Biochemist: The target is a STAS/SEC14 domain-containing protein from Robertkochia: MEAFPPFPEKLIDTEKIDTGTFYIYPGFVIGIISEGANLKLEQLSSLVLLYEKYFSTKDFVYISYRVNSYSIDPTVYPYLLEIKTLKGIAVVTEKESFRQNFQIEKVFYSGNIRIFPTILEAISWANSMVD

The starting minibinder is: LLEQMKNAVRAFAFEGTVSFMQVLIALARVPLSIPEFKEIRQFIKDTKKKANPKKAHQHAVMIDLAEKKIAMLKEEEARQ

Predicted complex (target, then binder):
């Protein structure tokens, strides 16, 4: 799949579902959502199962690696706040349109959400959030 | 545990004292058998019919999670 620049953390597992591919690490998850996907309430069952499998008792950051075009229903964001081990959402993108989407998402997600130009910066932030 | 799950579903559907995410996380976590997940799936379907239609999507997501749990447990049995 997508090749990342090297970093010391080791991959635990890869989860492929209909909305995208999720790379599981000890303290973070890198998600690449499929081109044209629509993330709505219906996807919460798969996300909760993923969360319960790897992070029910361990804090983590979700890293959204944005390389594809997809939509997110903003009404999903308040539900993510109920995931107590989710300490932050990192958005990784260089594209202006994805940066504009971030401004909207920041309004709807009242938890810790930040945008980064590189995956390495997002991982560094993720490590600081889960210590 | 099955009866506690049914109580949580009722509390979500009719009382508003348990959140949608609380039910969903509990369904993902609870160690029910395949027959018990089939029973809670049917209970959620029946509750959806009686509950406020504005909660229909949430009930559908809970049903889908129960179906995924059944599939996962069946796959685990097939590997044994």
């Amino acid at each position: 799949m997508e090749a990342f620049p090297p970093f010391p953390e080791k991959l635990i597992d890869t989860e492929k579902i209909d909305t995208g591919t999720f790379y599981i690490y000890p303290g973070f998850v890198i998600g690449i959502i499929s081109e044209g996907a629509n993330l709505k309430l219906e996807q919460l069952s798969s996300l909760v199962l993923l969360y319960e499998k790897y992070f029910s008792t361990k804090d983590f950051v979700y890293i959204s690696y944005r390389v594809n075009s997809y939509s997110i229903d903003p009404t999903v964001y308040p539900y993510l706040l109920e995931i107590k081990t989710l300490k932050g959402i990192a958005v990784v993108t260089e594209k202006e349109s994805f940066r504009q989407n971030f401004q909207i998402e920041k309004v709807f997600y009242s938890g810790n959400i930040r945008i980064f130009p590189t995956i390495l910066e997002a991982i560094s932030w993720a490590n600081s959030m889960v210590d | 545990l099955l009866e506690q799950m049914k109580n949580a579903v009722r509390a979500f559907a009719f009382e508003g004292t348990v959140s949608f995410m609380q039910v969903l996380i509990a369904l993902a976590r609870v160690p029910l058998s395949i027959p018990e997940f089939k029973e809670i799936r049917q209970f959620i379907k029946d509750t959806k019919k009686k509950a406020n239609p504005k909660k229909a999507h949430q009930h559908a997501v809970m049903i889908d999670l129960a179906e995924k749990k059944i599939a996962m447990l069946k796959e685990e049995e097939a590997r044994q």

Structural biologist: All the structures and outcomes here are computed predictions about the interface, not measurements.

Biochemist: What happens with D64Y and M72V, both in the binder's fourth helix?

Structural biologist: Asp64 hydrogen-bonds to the target's Ser45, while Met72 only grazes its Leu49. With both swaps, predicted binding is much weaker. Tyr64 rests against Ser45 without that bond, Val72 makes no lasting contact, and the binder's Lys68 also loses its bond to Ser45. New hydrogen bonds elsewhere apparently don't compensate, though neither swap can be blamed alone.

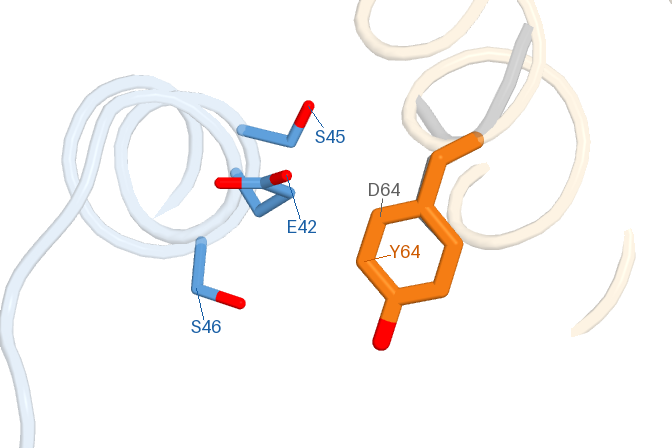
D64Y beside the target's Glu42, Ser45 and Ser46, with the old side chain gray, the new one orange and target residues blue. Only one of the repeated predictions is pictured each time, with dashes for its possible hydrogen bonds; a bond that most other predictions lack is treated as absent in the text.

Biochemist: How about L65D, one position along?

Structural biologist: Leu65 lies against the target's Ser45, Val48 and Leu49. This variant is a far poorer predicted binder. No reliable bound arrangement emerges, so I can't describe new contacts, but burying a charge against a mostly hydrophobic patch is probably costly.

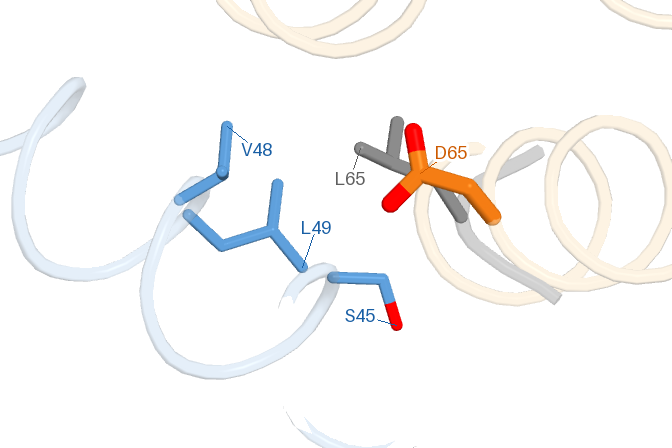
L65D with the target's Ser45, Val48 and Leu49.

Biochemist: And A11S, in the binder's first helix?

Structural biologist: Ala11 has no consistent contact with the target. Predicted binding is essentially unchanged, and the parent stays. Serine doesn't engage the target either, which likely explains the indifference.

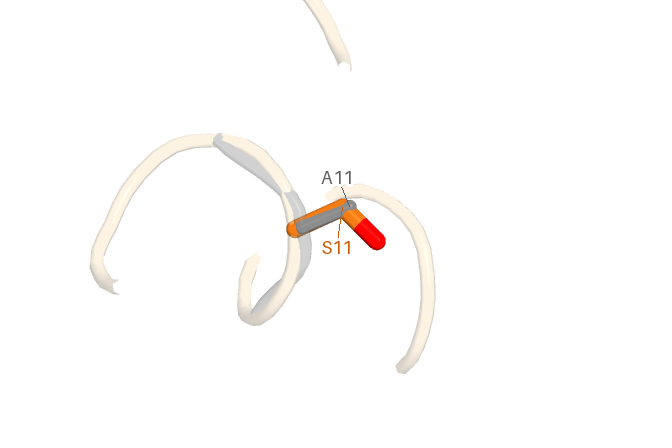
A11S, with no target residue near enough to be drawn.

Biochemist: What does Q58D do together with L65S?

Structural biologist: In the fourth helix, Gln58 leans on the target's Leu41, and Leu65 covers the patch around Leu49. Predicted affinity is much lower. Both replacements only skim their old partners, although the binder's Ala28 now reaches Leu49. Short polar side chains presumably leave these hydrophobic surfaces poorly covered, but I can't separate their effects.

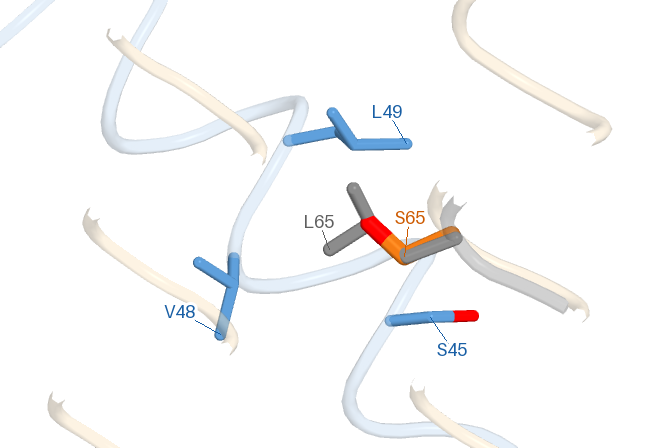
L65S with the target's Ser45, Val48 and Leu49.

Biochemist: What about N7E with L24M?

Structural biologist: Asn7, in the first helix, makes no lasting target contact; Leu24, in the second, sits against the target's Leu44 and Val48. The variant is predicted to bind better and becomes the parent, carrying both swaps forward. Glu7 stays off the interface, while Met24 keeps leucine's partners and adds Ser45. The binder's Gln58 gains a hydrogen bond to the target's Tyr79, and its Phe20 leaves Leu44. Flexible methionine may fit this surface more closely, though neither swap appears alone.

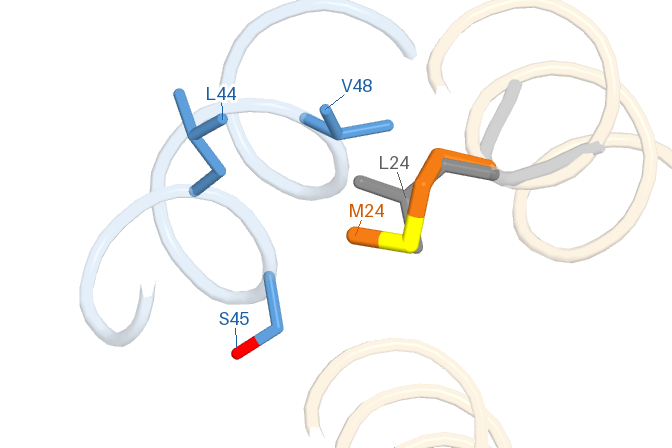
L24M with the target's Leu44, Ser45 and Val48.

Biochemist: How does L65Q fare on that parent?

Structural biologist: Here Leu65 touches the target's Ser45 and Leu49. Predicted binding is sharply reduced. Glutamine keeps both partners and even hydrogen-bonds to Ser45, but the binder's Lys68 loses its own bond there, Met24 lets go of Leu44, and Met72 of Leu49. Taken with aspartate and serine, this suggests position 65 needs a nonpolar side chain.

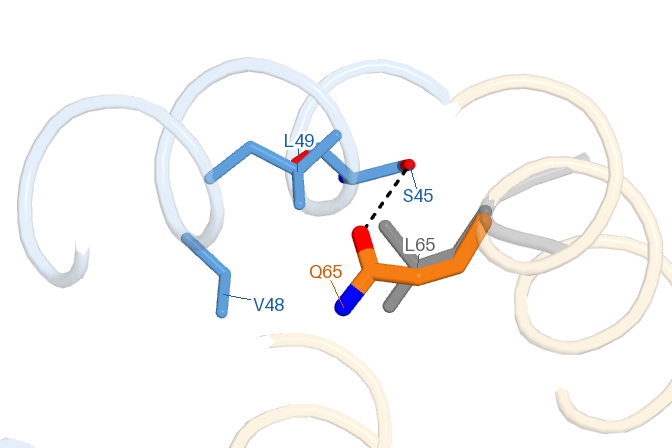
L65Q with the target's Ser45, Val48 and Leu49.

Biochemist: What comes of A28Q, in the binder's second helix?

Structural biologist: Ala28 sits against the target's Glu52. With glutamine, the design is predicted to bind far worse. The complex is too uncertain to read contacts from; my guess is that the helix lies too close to the target here for a long side chain.

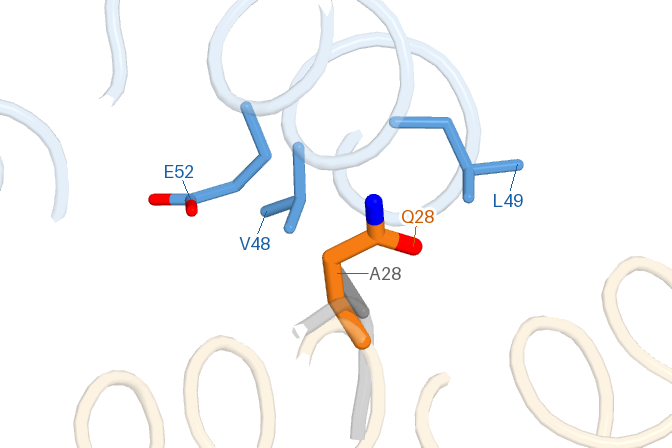
A28Q with the target's Val48, Leu49 and Glu52.

Biochemist: And I25N, a turn earlier?

Structural biologist: Ile25 rests on the target's Tyr51. Predicted affinity is lower. Asparagine hydrogen-bonds to Tyr51 and touches Glu52, but the binder's Phe20, Met21 and Met24 lose contact with Leu41, Val48 and Leu44, respectively. Isoleucine's hydrophobic bulk may help seat the whole helix in a way that a hydrogen bond doesn't.

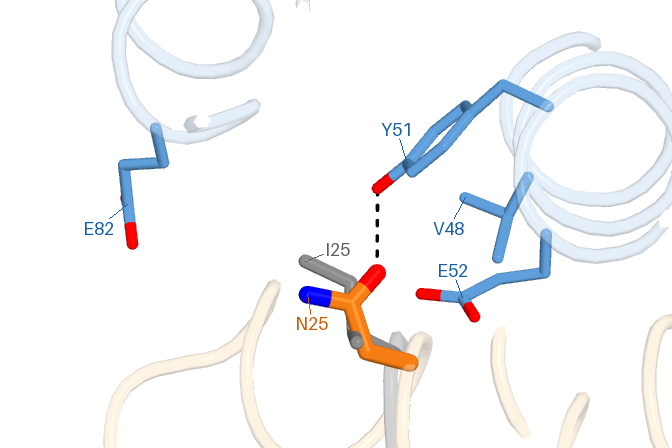
I25N with the target's Val48, Tyr51, Glu52 and Glu82.

Biochemist: Suppose it's I25G instead, along with K69R?

Structural biologist: Ile25 again starts on Tyr51, and Lys69, in the fourth helix, lies against the target's Leu49. The pair makes a poorer predicted binder. Gly25 only brushes Val48 and Glu52, and Arg69 hardly reaches Leu49. The binder's Ala28 picks up Leu49 while Phe20 loses Leu41. That fits a need for bulk at 25, and glycine tends to destabilize helices, but the arginine may contribute too.

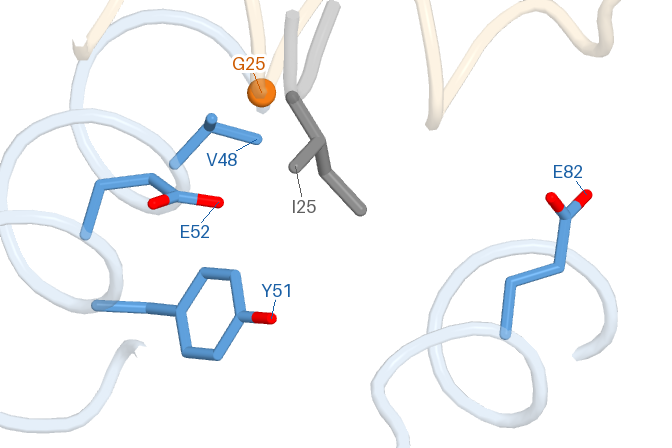
I25G with the target's Val48, Tyr51, Glu52 and Glu82.

Biochemist: What if R29E and K68D reverse two charges?

Structural biologist: Arg29, in the second helix, forms a salt bridge with the target's Glu52. Lys68 bonds to Ser45 and lies along Leu49. Predicted binding is far weaker. Glu29 loses the bridge and is left at the fringe of Tyr51, Glu52 and Ser56. Asp68 retains lysine's contacts, but the binder's Asp64 and Leu65 disengage from Ser45, and Met21 from Val48. Repulsion between Glu29 and Glu52 is plausible, as is repulsion between the neighboring binder aspartates.

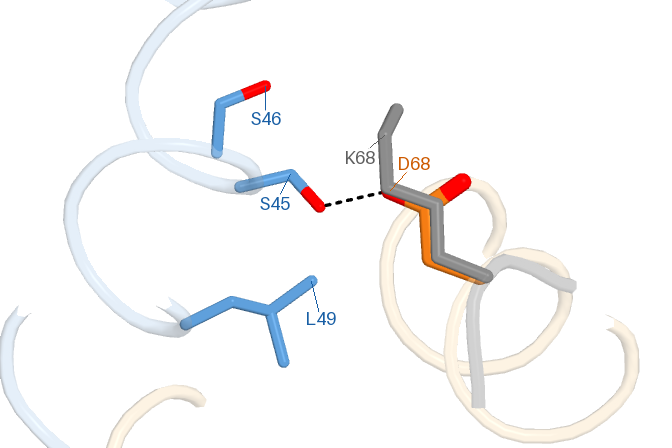
K68D with the target's Ser45, Ser46 and Leu49.

Biochemist: What does S19R do, in the loop before the binder's second helix?

Structural biologist: Ser19 hydrogen-bonds to the target's Glu82. Predicted affinity stays about the same, so the parent keeps its serine. Arginine lies against Glu82 and forms a salt bridge. Perhaps exchanging one polar interaction for another gains little once a long side chain has to be held still.

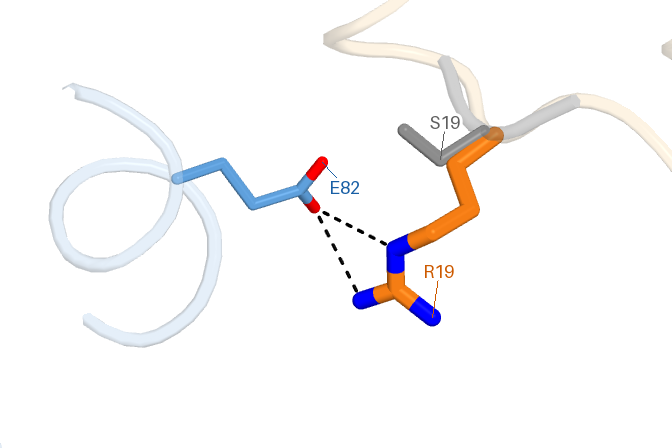
S19R with the target's Glu82.

Biochemist: And H57R, in the fourth helix?

Structural biologist: His57 touches the target's Leu41 and Glu42, hydrogen-bonding to the latter. Predicted binding is stronger, and this variant becomes the parent. Arginine keeps the Leu41 contact and makes a salt bridge with Glu42. Histidine is mostly neutral, so a full positive charge probably suits the glutamate better, while arginine's long stem can still cover the leucine.

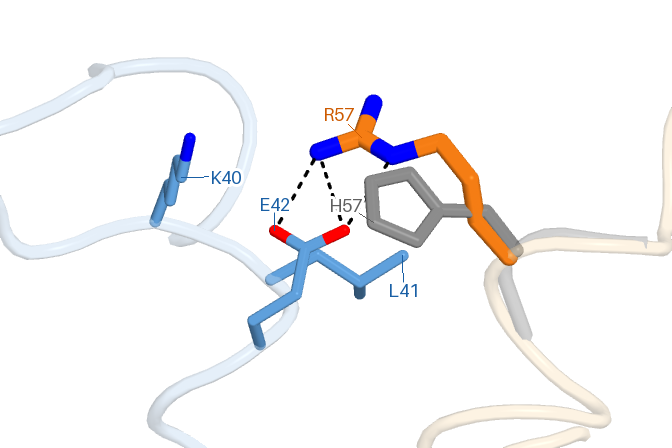
H57R with the target's Lys40, Leu41 and Glu42.

Biochemist: How do M24F and R57K work out together?

Structural biologist: Met24 contacts the target's Leu44, Ser45 and Val48, and Arg57 has Leu41 and the bridge to Glu42. Predicted affinity drops steeply. Phe24 keeps the same partners, but Lys57 scarcely reaches either of arginine's. The fourth helix gains contacts with Ser45, while the binder's Phe20, Met21 and Ala28 lose Leu41, Ile83 and Glu52, respectively. The rigid ring may shift the second helix, the lost bridge may matter, or both.

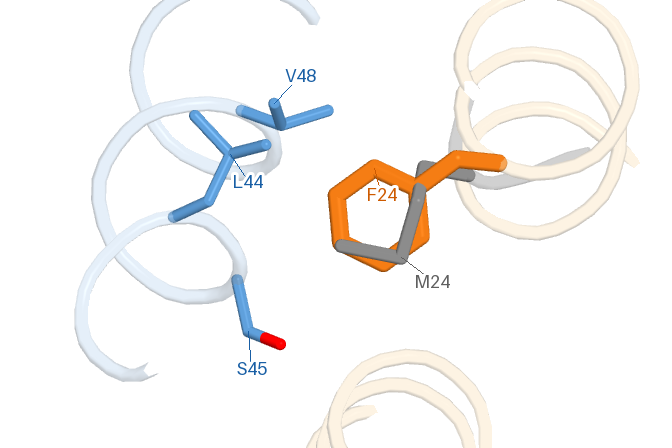
M24F with the target's Leu44, Ser45 and Val48.

Biochemist: What about D64P with K68N?

Structural biologist: Both original residues hydrogen-bond to the target's Ser45, and Lys68 also touches Leu49. This variant is predicted to bind much worse. Pro64 is only just in reach of Ser45, and Asn68 keeps Leu49 but loses the bond. The binder's Val61 and Leu65 pick up Glu42 and Val48. Besides the missing bonds, proline probably distorts the helix.

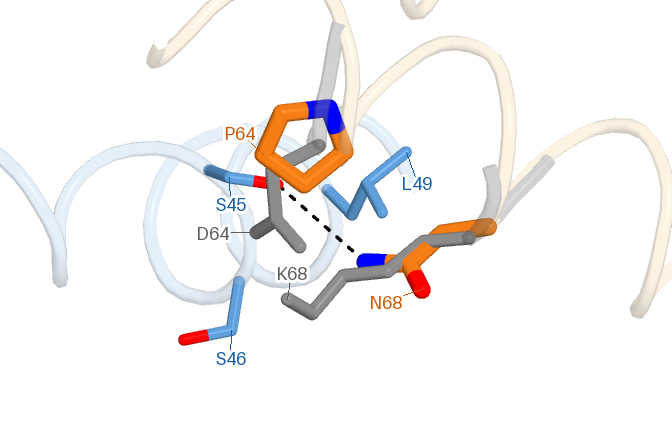
K68N and D64P with the target's Ser45, Ser46 and Leu49.

Biochemist: And M21S, in the second helix?

Structural biologist: Met21 nestles among the target's Val48, Tyr79, Glu82 and Ile83. Predicted binding is greatly reduced. Serine still touches Tyr79 and Glu82 and bonds to the Tyr79 backbone, but gives up Val48 and Ile83. The binder's Ala28 and Leu65 now meet Val48, while Met24 loses it and Lys69 loses Leu49. Serine is likely too small and polar to fill methionine's place.

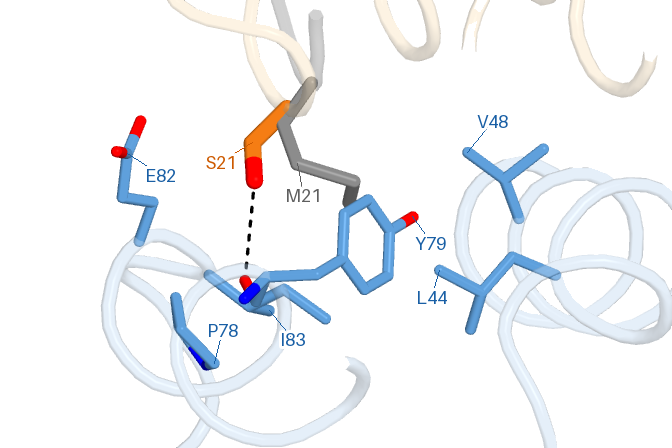
M21S with the target's Leu44, Val48, Pro78, Tyr79, Glu82 and Ile83.

Biochemist: What does K68N do by itself?

Structural biologist: Lys68 starts with its bond to the target's Ser45 and its contact with Leu49. The variant is a poorer predicted binder. Asparagine preserves both, and the binder's Asp64 and Leu65 even add contacts, so the contacts don't explain the decline. It is milder than with D64P included, suggesting that proline carries its own cost.

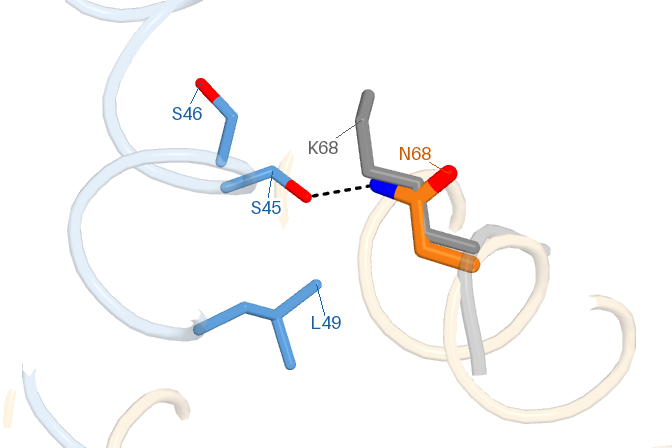
K68N with the target's Ser45, Ser46 and Leu49.

Biochemist: Which design comes out best overall?

Structural biologist: The one carrying N7E, L24M and H57R. Its predicted binding is much stronger than the starting design's, and its interface is modelled with confidence. Its sequence is: LLEQMKEAVRAFAFEGTVSFMQVMIALARVPLSIPEFKEIRQFIKDTKKKANPKKARQHAVMIDLAEKKIAMLKEEEARQ

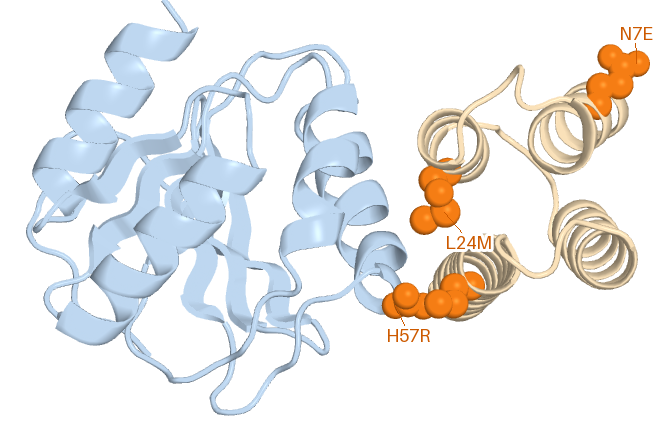
The final complex, with the target pale blue, the binder pale orange and side chains that differ from the start as orange spheres.

Biochemist: So what does this target want from a binder?

Structural biologist: The predictions favor a hydrophobic core supplied by the binder's second and fourth helices: Met21 reaching the target's Val48, Tyr79 and Ile83, Met24 over Leu44 and Val48, Ile25 on Tyr51, and Leu65 on Leu49. Position 28 seems to need a small side chain.

Around that core, they favor arginine at 57 facing the target's Glu42, and keeping Arg29 opposite Glu52 and Asp64 and Lys68 at Ser45, though the evidence for 24, 29 and 64 comes from paired swaps. Position 19 accepts serine or arginine beside Glu82. They argue against polar replacements at 21, 25 or 65, even ones that add a hydrogen bond, and against asparagine at 68, and more tentatively against an acid facing Glu52 or proline within the fourth helix.